# Substitutions in a minibinder against an actinomycete plasmid stabilization protein

The starting design was a 79-residue minibinder modelled against a plasmid stabilization protein from Actinomycetes. Its first helix laid I8, F9, I12 and I16 across the target's helices and its strand residues V5 and F7. Binder I24 paired with that strand through backbone hydrogen bonds, and binder E33 and E37 formed salt bridges with target R8. Further along, binder F43, M71 and V74 met target L78.

Target sequence: MSYSVLFRHNAERDAERAQDWYSLHAPEQVDRFTDDLAATITSIRQSPYAFRVLRRDARRAALRIFPYLVWYRIHDELQVIEVLAVVHQRQEHERLQSHLD

Starting design: SKKRAKKIFKKIKKDIEEEGNDYIIYPENEKDEEIVEKALEAFENGDLEKLKELLNSEDISESARLLVMMMYEVLKKKQ

Predicted complex (target, then binder):
């Protein structure tokens, strides 16, 4: 049985901002981005331990096509994947914290 | 922009639910985020009474309530 998913508020906002960026700059890519993110979530749910632990118990999975990363945590007893952030590769550590560029 | 943002989460939810799992979305408001954070802490600490208290929170969304209920049931079985 695969995992249920819990999206943190900031992670939902991250995904919305990524979608907004593609809607403005490359609208033909929006559906592909959506599919890539959804497939990445499925991959995490099916093999949650396949991705390296980077910091404490947080893990990172890269989208297949788009330059975004999904940060997540595993709650094994609950069978829940907690999605912590959806960030662009170039802006992983600073841009999302400050929202200022 | 809001229409397209809802499309992304609608698809993710559909995929998860087709596999028979729950998609749990929060926060629908700031209160839900606070409740779920407290519930996760209570679960890690084995605090069944705190989880029961959180289930009775005012203005808790249906999805947040389902998540806290799941935590409560899992912890209850362990005790």
């Amino acid at each position: 049985m695969s995992y249920s998913v819990l999206f943190r508020h900031n992670a939902e906002r991250d995904a919305e901002r990524a979608q907004d960026w593609y809607s403005l700059h490359a609208p033909e890519q929006v559906d592909r981005f959506t599919d890539d993110l959804a497939a990445t979530i499925t991959s995490i749910r099916q093999s949650p331990y396949a991705f390296r632990v980077l910091r404490r118990d947080a893990r990172r999975a890269a989208l297949r096509i788009f330059p975004y990363l999904v940060w997540y945590r595993i709650h094994d007893e609950l069978q829940v994947i907690e999605v912590l952030a959806v960030v662009h590769q170039r802006q992983e550590h600073e841009r999302l914290q400050s929202h200022l560029d | 922009s809001k229409k397209r943002a809802k499309k992304i989460f609608k698809k993710i939810k559909k995929d998860i639910e087709e596999e028979g799992n729950d998609y749990i979305i929060y926060p629908e408001n700031e209160k839900d985020e606070e409740i779920v954070e407290k519930a996760l802490e209570a679960f890690e600490n084995g605090d069944l009474e705190k989880l029961k208290e959180l289930l009775n929170s005012e203005d808790i969304s249906e999805s947040a309530r389902l998540l806290v209920m799941m935590m409560y049931e899992v912890l209850k079985k362990k005790q």

All structures and binding effects described here were computed, and would need confirming by experiment. Each mutant was compared with its parent, the best design up to that point.

## R4L

R4L left predicted binding essentially unchanged and was not kept. Leucine gave up the arginine's contact with target S23 but still touched Q19 and hydrogen-bonded to it through the backbone, suggesting that the charge contributed little.

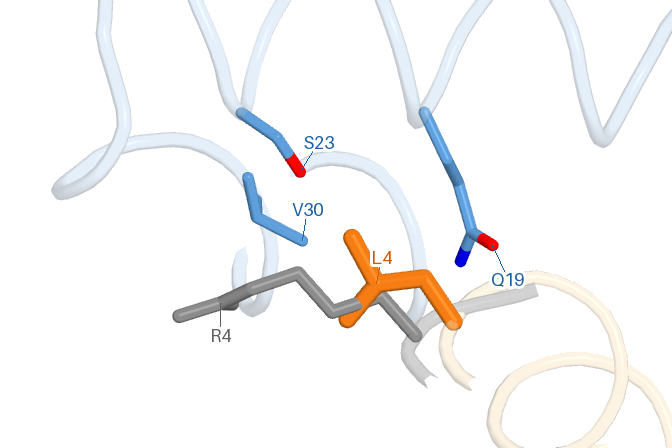
R4L near target Q19 and S23, with the old side chain in gray, the new in orange and target residues in blue. The close-ups each come from a single predicted structure, whose polar contacts are dashed; the description keeps to bonds found in a majority of the models.

## K7R+F9H+L67H

K7R+F9H+L67H underperformed in silico and could not be placed reliably on the target. In the parent, K7 had paired with target D31, F9 had lain against F7, E12 and A15, and L67 against L6. Arginine preserved the charge, so polar histidines at hydrophobic contacts seemed the likelier cause.

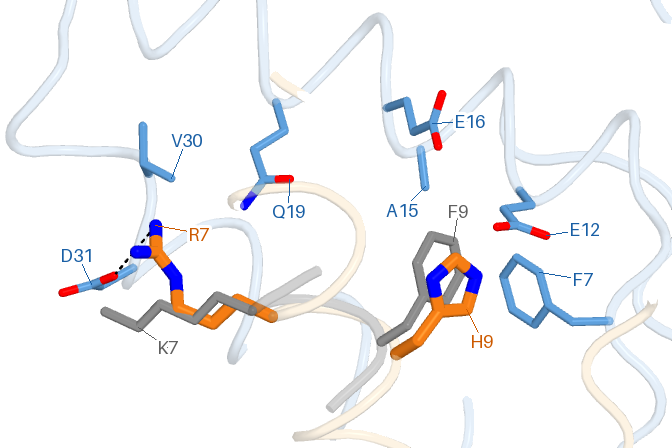
F9H and K7R near target F7, E12, A15 and D31.

## A5V+K11R+D15Y

Predicted binding was weaker for A5V+K11R+D15Y, whose position on the target was uncertain. The parent's A5 had met target E16 and Q19, K11 had met D35 and A38, and D15 had grazed A38. Every substitution added bulk, so crowding was possible, though unproven.

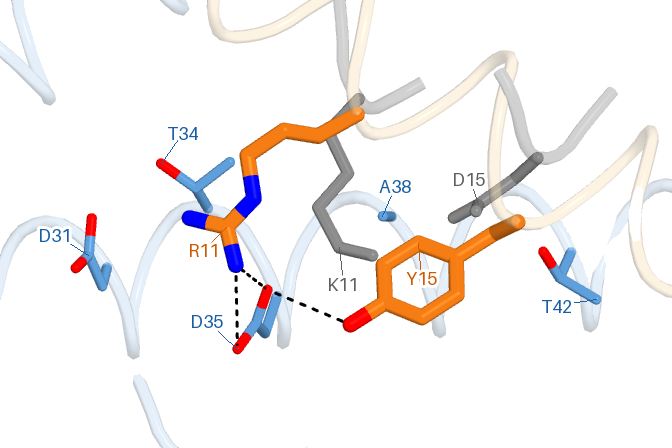
K11R and D15Y near target D35, A38 and T42.

## S1R+I16M+L40Y

S1R+I16M+L40Y performed on a par with the parent in silico and was set aside. Binder R1 only brushed the target. M16 retained target R45 but lost V5, while Y40 rested on L6 and H75, which leucine had scarcely reached. Gains and losses may have cancelled.

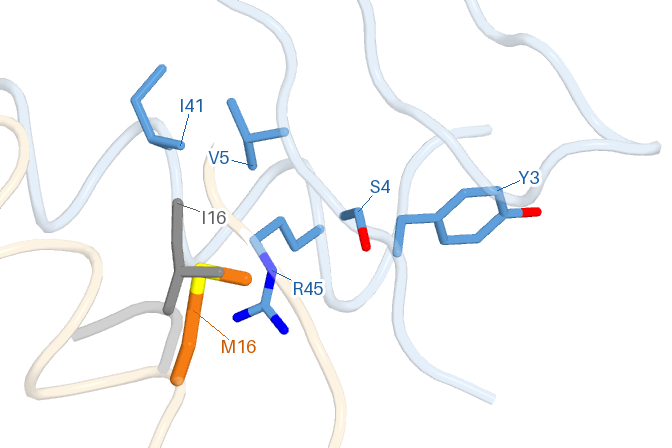
I16M near target V5, I41 and R45.

## I16V

I16V outperformed the starting design in silico and became the parent. Valine, also branched but one carbon smaller, kept the contacts with target V5 and R45, while binder K7 lost its salt bridge to target D31. The contacts did not explain the gain, although the shorter side chain may have fitted more easily.

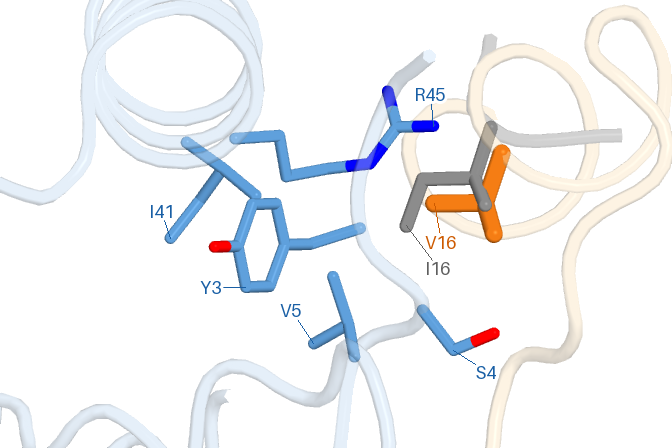
I16V near target V5, I41 and R45.

## D15S+E28Y+F43Y

With D15S+E28Y+F43Y, predicted binding was much weaker and no dependable complex emerged. Binder D15 had been marginal, whereas E28 had touched target H9 and F43 had covered E77 and L78. A hydroxyl beside that leucine or a bulky ring beside H9 could have been costly.

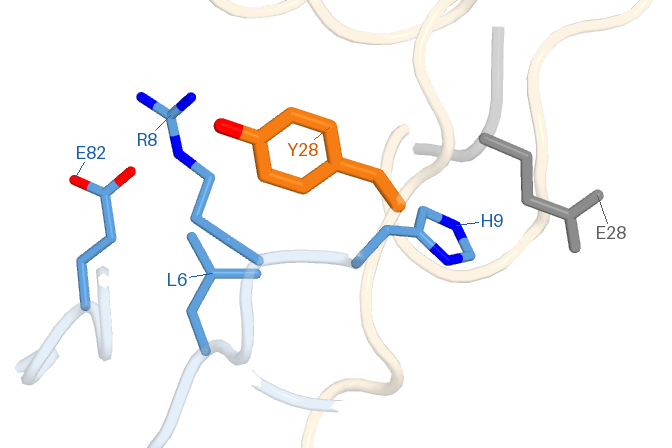
E28Y near target R8 and H9, with the mutant laid onto the parent's pose.

## A5L+I8L+E19W

A5L+I8L+E19W underperformed severely in silico, leaving the binding mode unresolved. Tryptophan could not reproduce binder E19's salt bridge with target R45, and it also replaced a hydrogen-bonding partner of S2. The leucines reshaped position 5, beside target E16, and position 8, against Q19, F33, T34 and L37. Their separate effects were unknown.

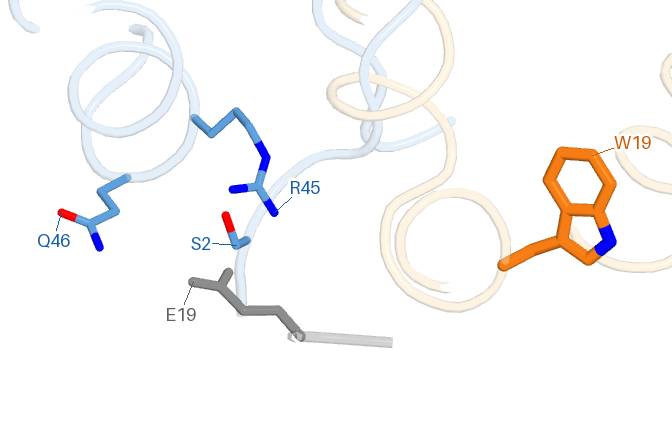
E19W near target S2 and R45, with the mutant laid onto the parent's pose.

## Y26F

Y26F made no appreciable difference to predicted binding and was not retained. Phenylalanine still lay against target L6 and R8 and paired with the F7 backbone, although a backbone hydrogen bond to H9 disappeared. The tyrosine hydroxyl appeared dispensable.

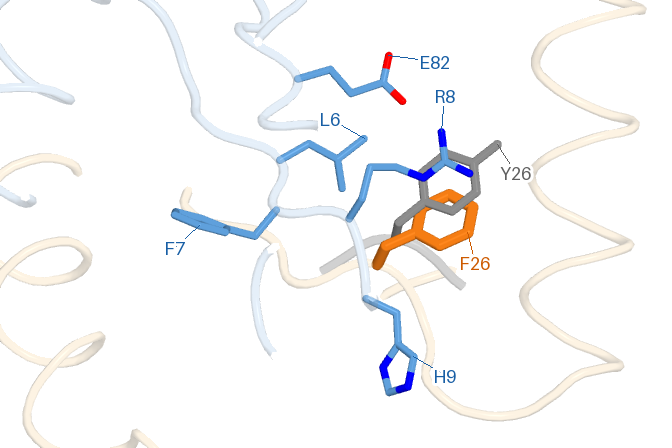
Y26F near target L6, F7, R8 and H9.

## Y26L+E33D+L40F

Predicted binding was stronger for Y26L+E33D+L40F, which became the parent. Binder L26 left target R8 but kept L6 and F7. D33 formed a salt bridge with R8, where E33 had no longer held a steady contact, and F40 newly engaged L6, H75 and L78. Either addition could have helped, and removing the ring at 26 may have freed R8 for the aspartate.

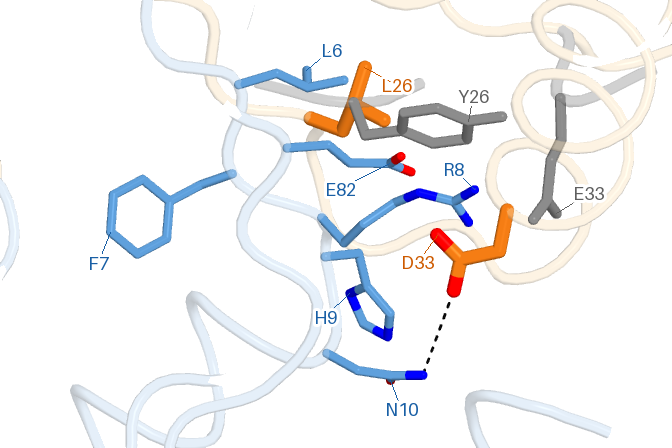
Y26L and E33D near target L6, F7 and R8.

## A5Y+E37D+F40S

A5Y+E37D+F40S outperformed its parent by a wide margin in silico and was carried forward. Binder Y5 lost the backbone hydrogen bond to target Q19 and only skimmed E12, D37 preserved the R8 salt bridge, and S40 abandoned the phenylalanine's contacts. Meanwhile, binder K6 settled against target E16 and Q19 and paired with D20. The gain may therefore have come indirectly, from bringing a lysine onto this acidic helix face.

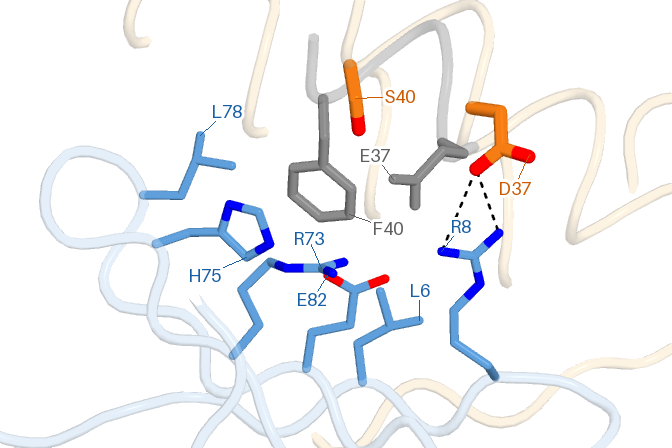
F40S and E37D near target L6, R8, H75 and L78.

## K6L+V16A+L26N

K6L+V16A+L26N greatly weakened predicted binding, and the binder could not be positioned with confidence. Leucine removed the charge facing target D20, alanine offered less surface to V5 and R45, and asparagine put a polar group beside F7. Any of these could have contributed.

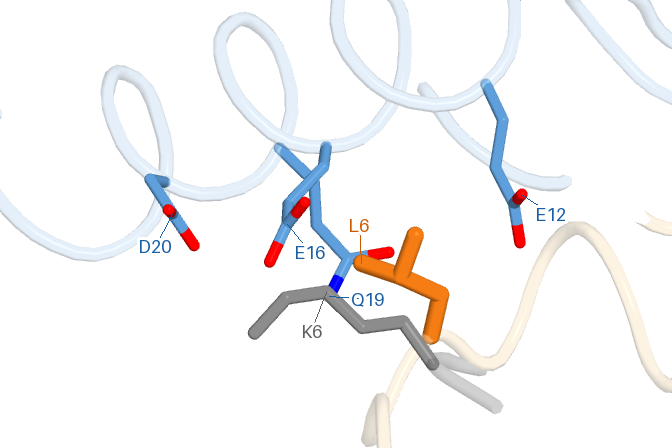
K6L near target E16, Q19 and D20.

## Y5S+K7E+K78Y

Y5S+K7E+K78Y fell far below the parent in silico. Binder S5 contacted target E16 and Q19, while K6 lost its hold on them and on D20. Neither E7 nor Y78 replaced the lysines' salt bridges to target D31 and E77. Removing positive charge opposite these acids plausibly outweighed new bridges from binder K11 to D35 and from binder E19 to R45.

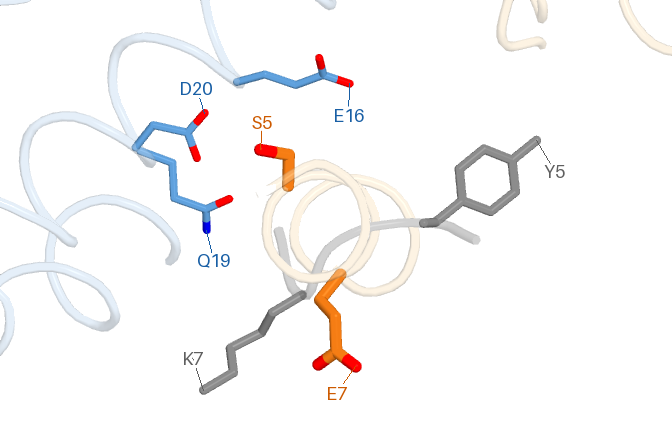
Y5S and K7E with target E16, Q19 and D20, the parent laid onto the mutant's pose.

## P27A

P27A alone made predicted binding much weaker. Proline had nestled against target F7, H9 and E12, whereas alanine hardly reached H9. Binder K6 also disengaged, and new contacts from binder E19 to target S2 and R45 did not compensate. The ring probably both filled this site and stiffened the binder's loop.

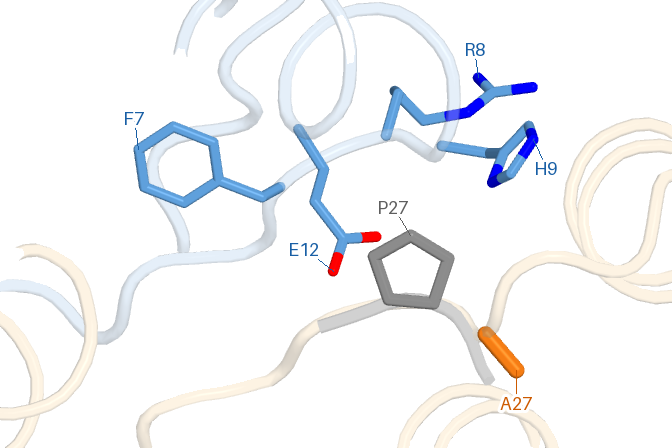
P27A near target F7, H9 and E12.

## I8L+Y23V+F43R

I8L+Y23V+F43R underperformed heavily in silico. Binder L8 kept target T34, L37 and A38 but lost the backbone hydrogen bond to Q19. V23 no longer hydrogen-bonded to target S4 and V5, and binder K6 again lost its contacts. R43 stayed against target L78 and gained a salt bridge to E77, which may have been too little to offset the frayed strand pairing.

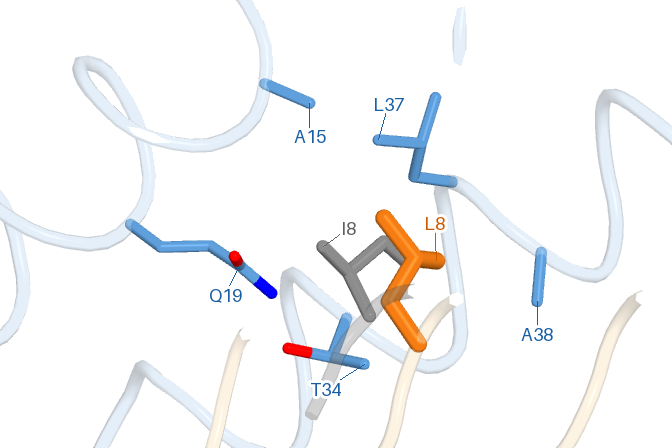
I8L near target Q19, T34, L37 and A38.

## Y23R+P27V+V74I

Predicted binding was weaker with Y23R+P27V+V74I. Binder R23 preserved the backbone bonds to target S4 and V5, and I74 still met L78. V27 gained backbone bonds to target F7 and H9 and lay against R8 and H9, but gave up proline's packing with F7 and E12. This fitted a preference for proline, although the substitution was not isolated.

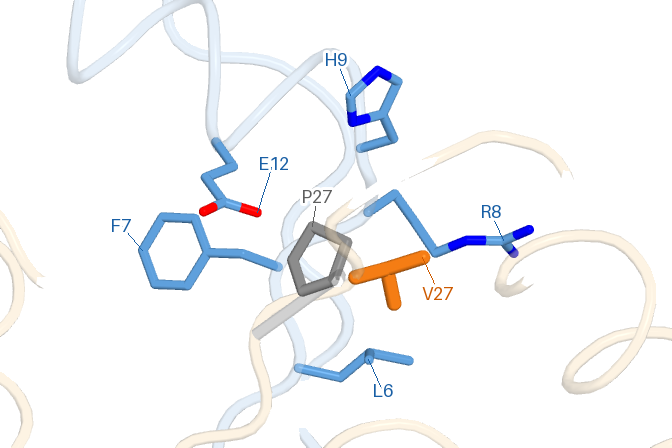
P27V near target F7, R8, H9 and E12.

## V16I+I24L+D33E

V16I+I24L+D33E was far weaker in predicted binding, despite its conservative chemistry. Binder I16 kept target V5 and R45, L24 added V5 to its F7 contact, and E33 held the R8 salt bridge but lost a backbone hydrogen bond to that residue. Binder P27 slipped off target F7 and H9, and K6 off Q19. The longer side chains at 16 and 33 may have displaced their neighbours.

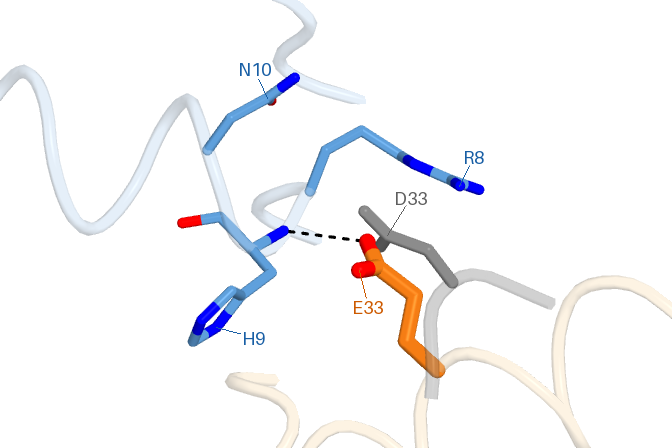
D33E near target R8, H9 and N10.

## K7S+I12V+D22N

K7S+I12V+D22N underperformed in silico, and the binder shifted on the target. Binder S7 could not bridge to target D31, and V12 kept A38 and I41 but fell short of F7. Neutral N22 exchanged contacts with target S2, Y3 and R45 for backbone bonds to S4 and V5. Binder E19 took over the R45 bridge, but K6 detached. Both lost charge and reduced packing were plausible causes.

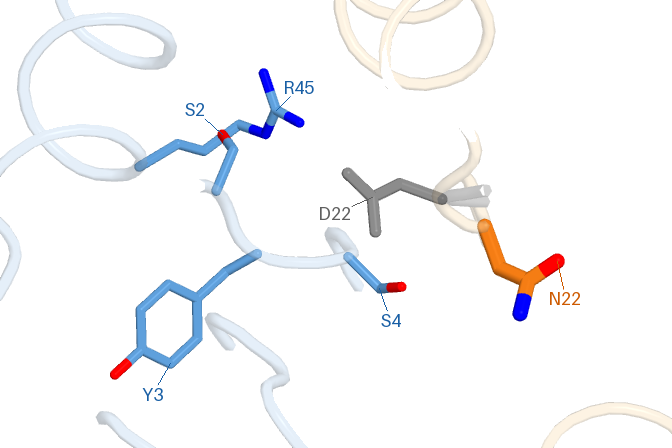
D22N near target S2, Y3, S4 and R45.

## I12L+L26I+D37W

For I12L+L26I+D37W, predicted binding was very much weaker, with no trustworthy placement. Binder I12 and L26 had both rested on target F7, and altered branching may have spoiled that fit. Tryptophan also replaced an acidic partner of target R8 with a large neutral ring.

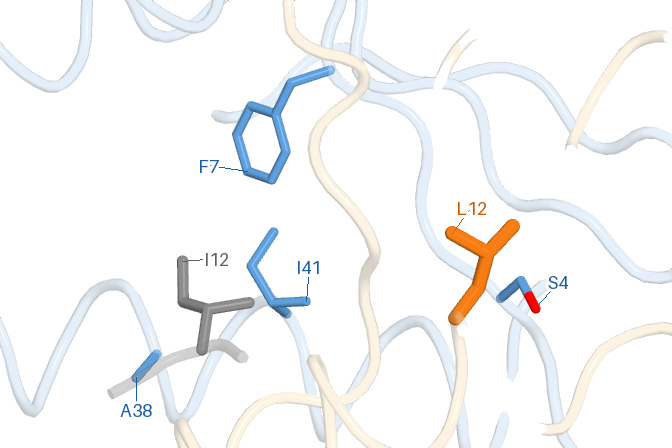
I12L near target F7, A38 and I41, with the mutant laid onto the parent's pose.

## I24V+D33Q+F43S

I24V+D33Q+F43S also underperformed sharply in silico and yielded no reliable model of the complex. Valine shortened a side chain touching target F7, glutamine removed a charge that had paired with R8, and serine stripped the ring from E77 and L78. The loss could not be assigned to any one of them.

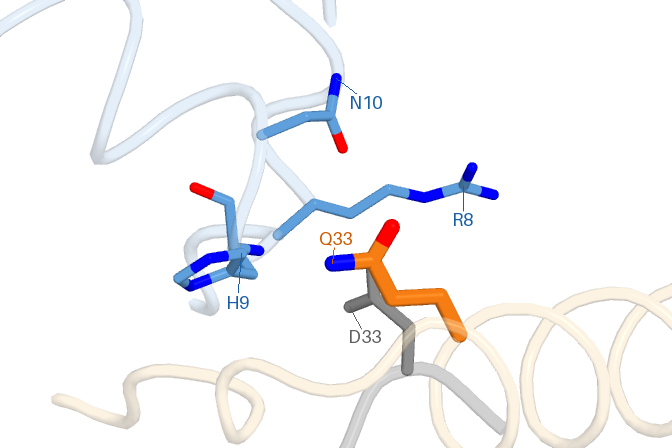
D33Q near target R8, H9 and N10.

## The best design and the target's preferences

The best design came from A5Y+E37D+F40S and differed from the start by A5Y+I16V+Y26L+E33D+E37D+L40S. Its predicted binding was far stronger than the starting design's, and its interface was modelled with confidence. The strand pairing had moved by one residue, with binder Y23 and I25 supplying the backbone bonds first made by D22 and I24.

Final design: SKKRYKKIFKKIKKDVEEEGNDYIILPENEKDDEIVDKASEAFENGDLEKLKELLNSEDISESARLLVMMMYEVLKKKQ

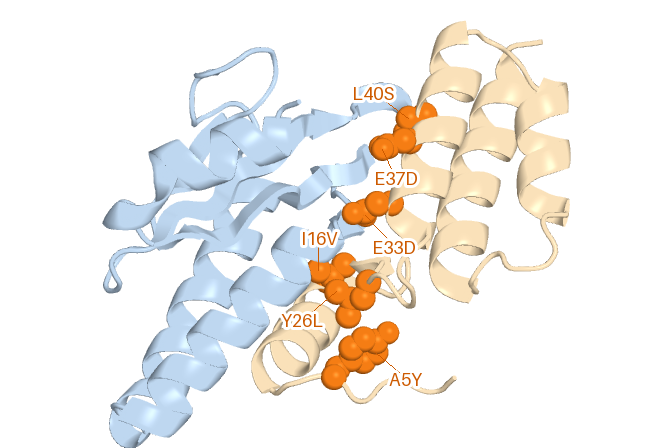
The final complex, with the target in pale blue, the binder in pale orange and side chains that differ from the start as orange spheres.

The predictions favored a binder that paired with the target's S4 to F7 strand and surrounded target F7 with hydrophobic side chains, here F9, I12, I24, L26 and P27. Binder I8 covered target T34, L37 and A38, while F43, M71 and V74 covered L78. The clearest preferences, each from a single substitution, were proline over alanine at binder position 27 and valine over isoleucine at 16. Large side chains at 26 and 40 were not needed.

Around this core, the predictions favored complementary charges: binder aspartates at 33 and 37 for target R8 and at 22 for R45, and lysines at 6, 7 and 78 for target D20, D31 and E77. Mutants that removed these charges, made the hydrophobic contacts polar or pulled K6 off the target helix fared worse in silico. Most carried several substitutions, so these cautions were less certain for any single position.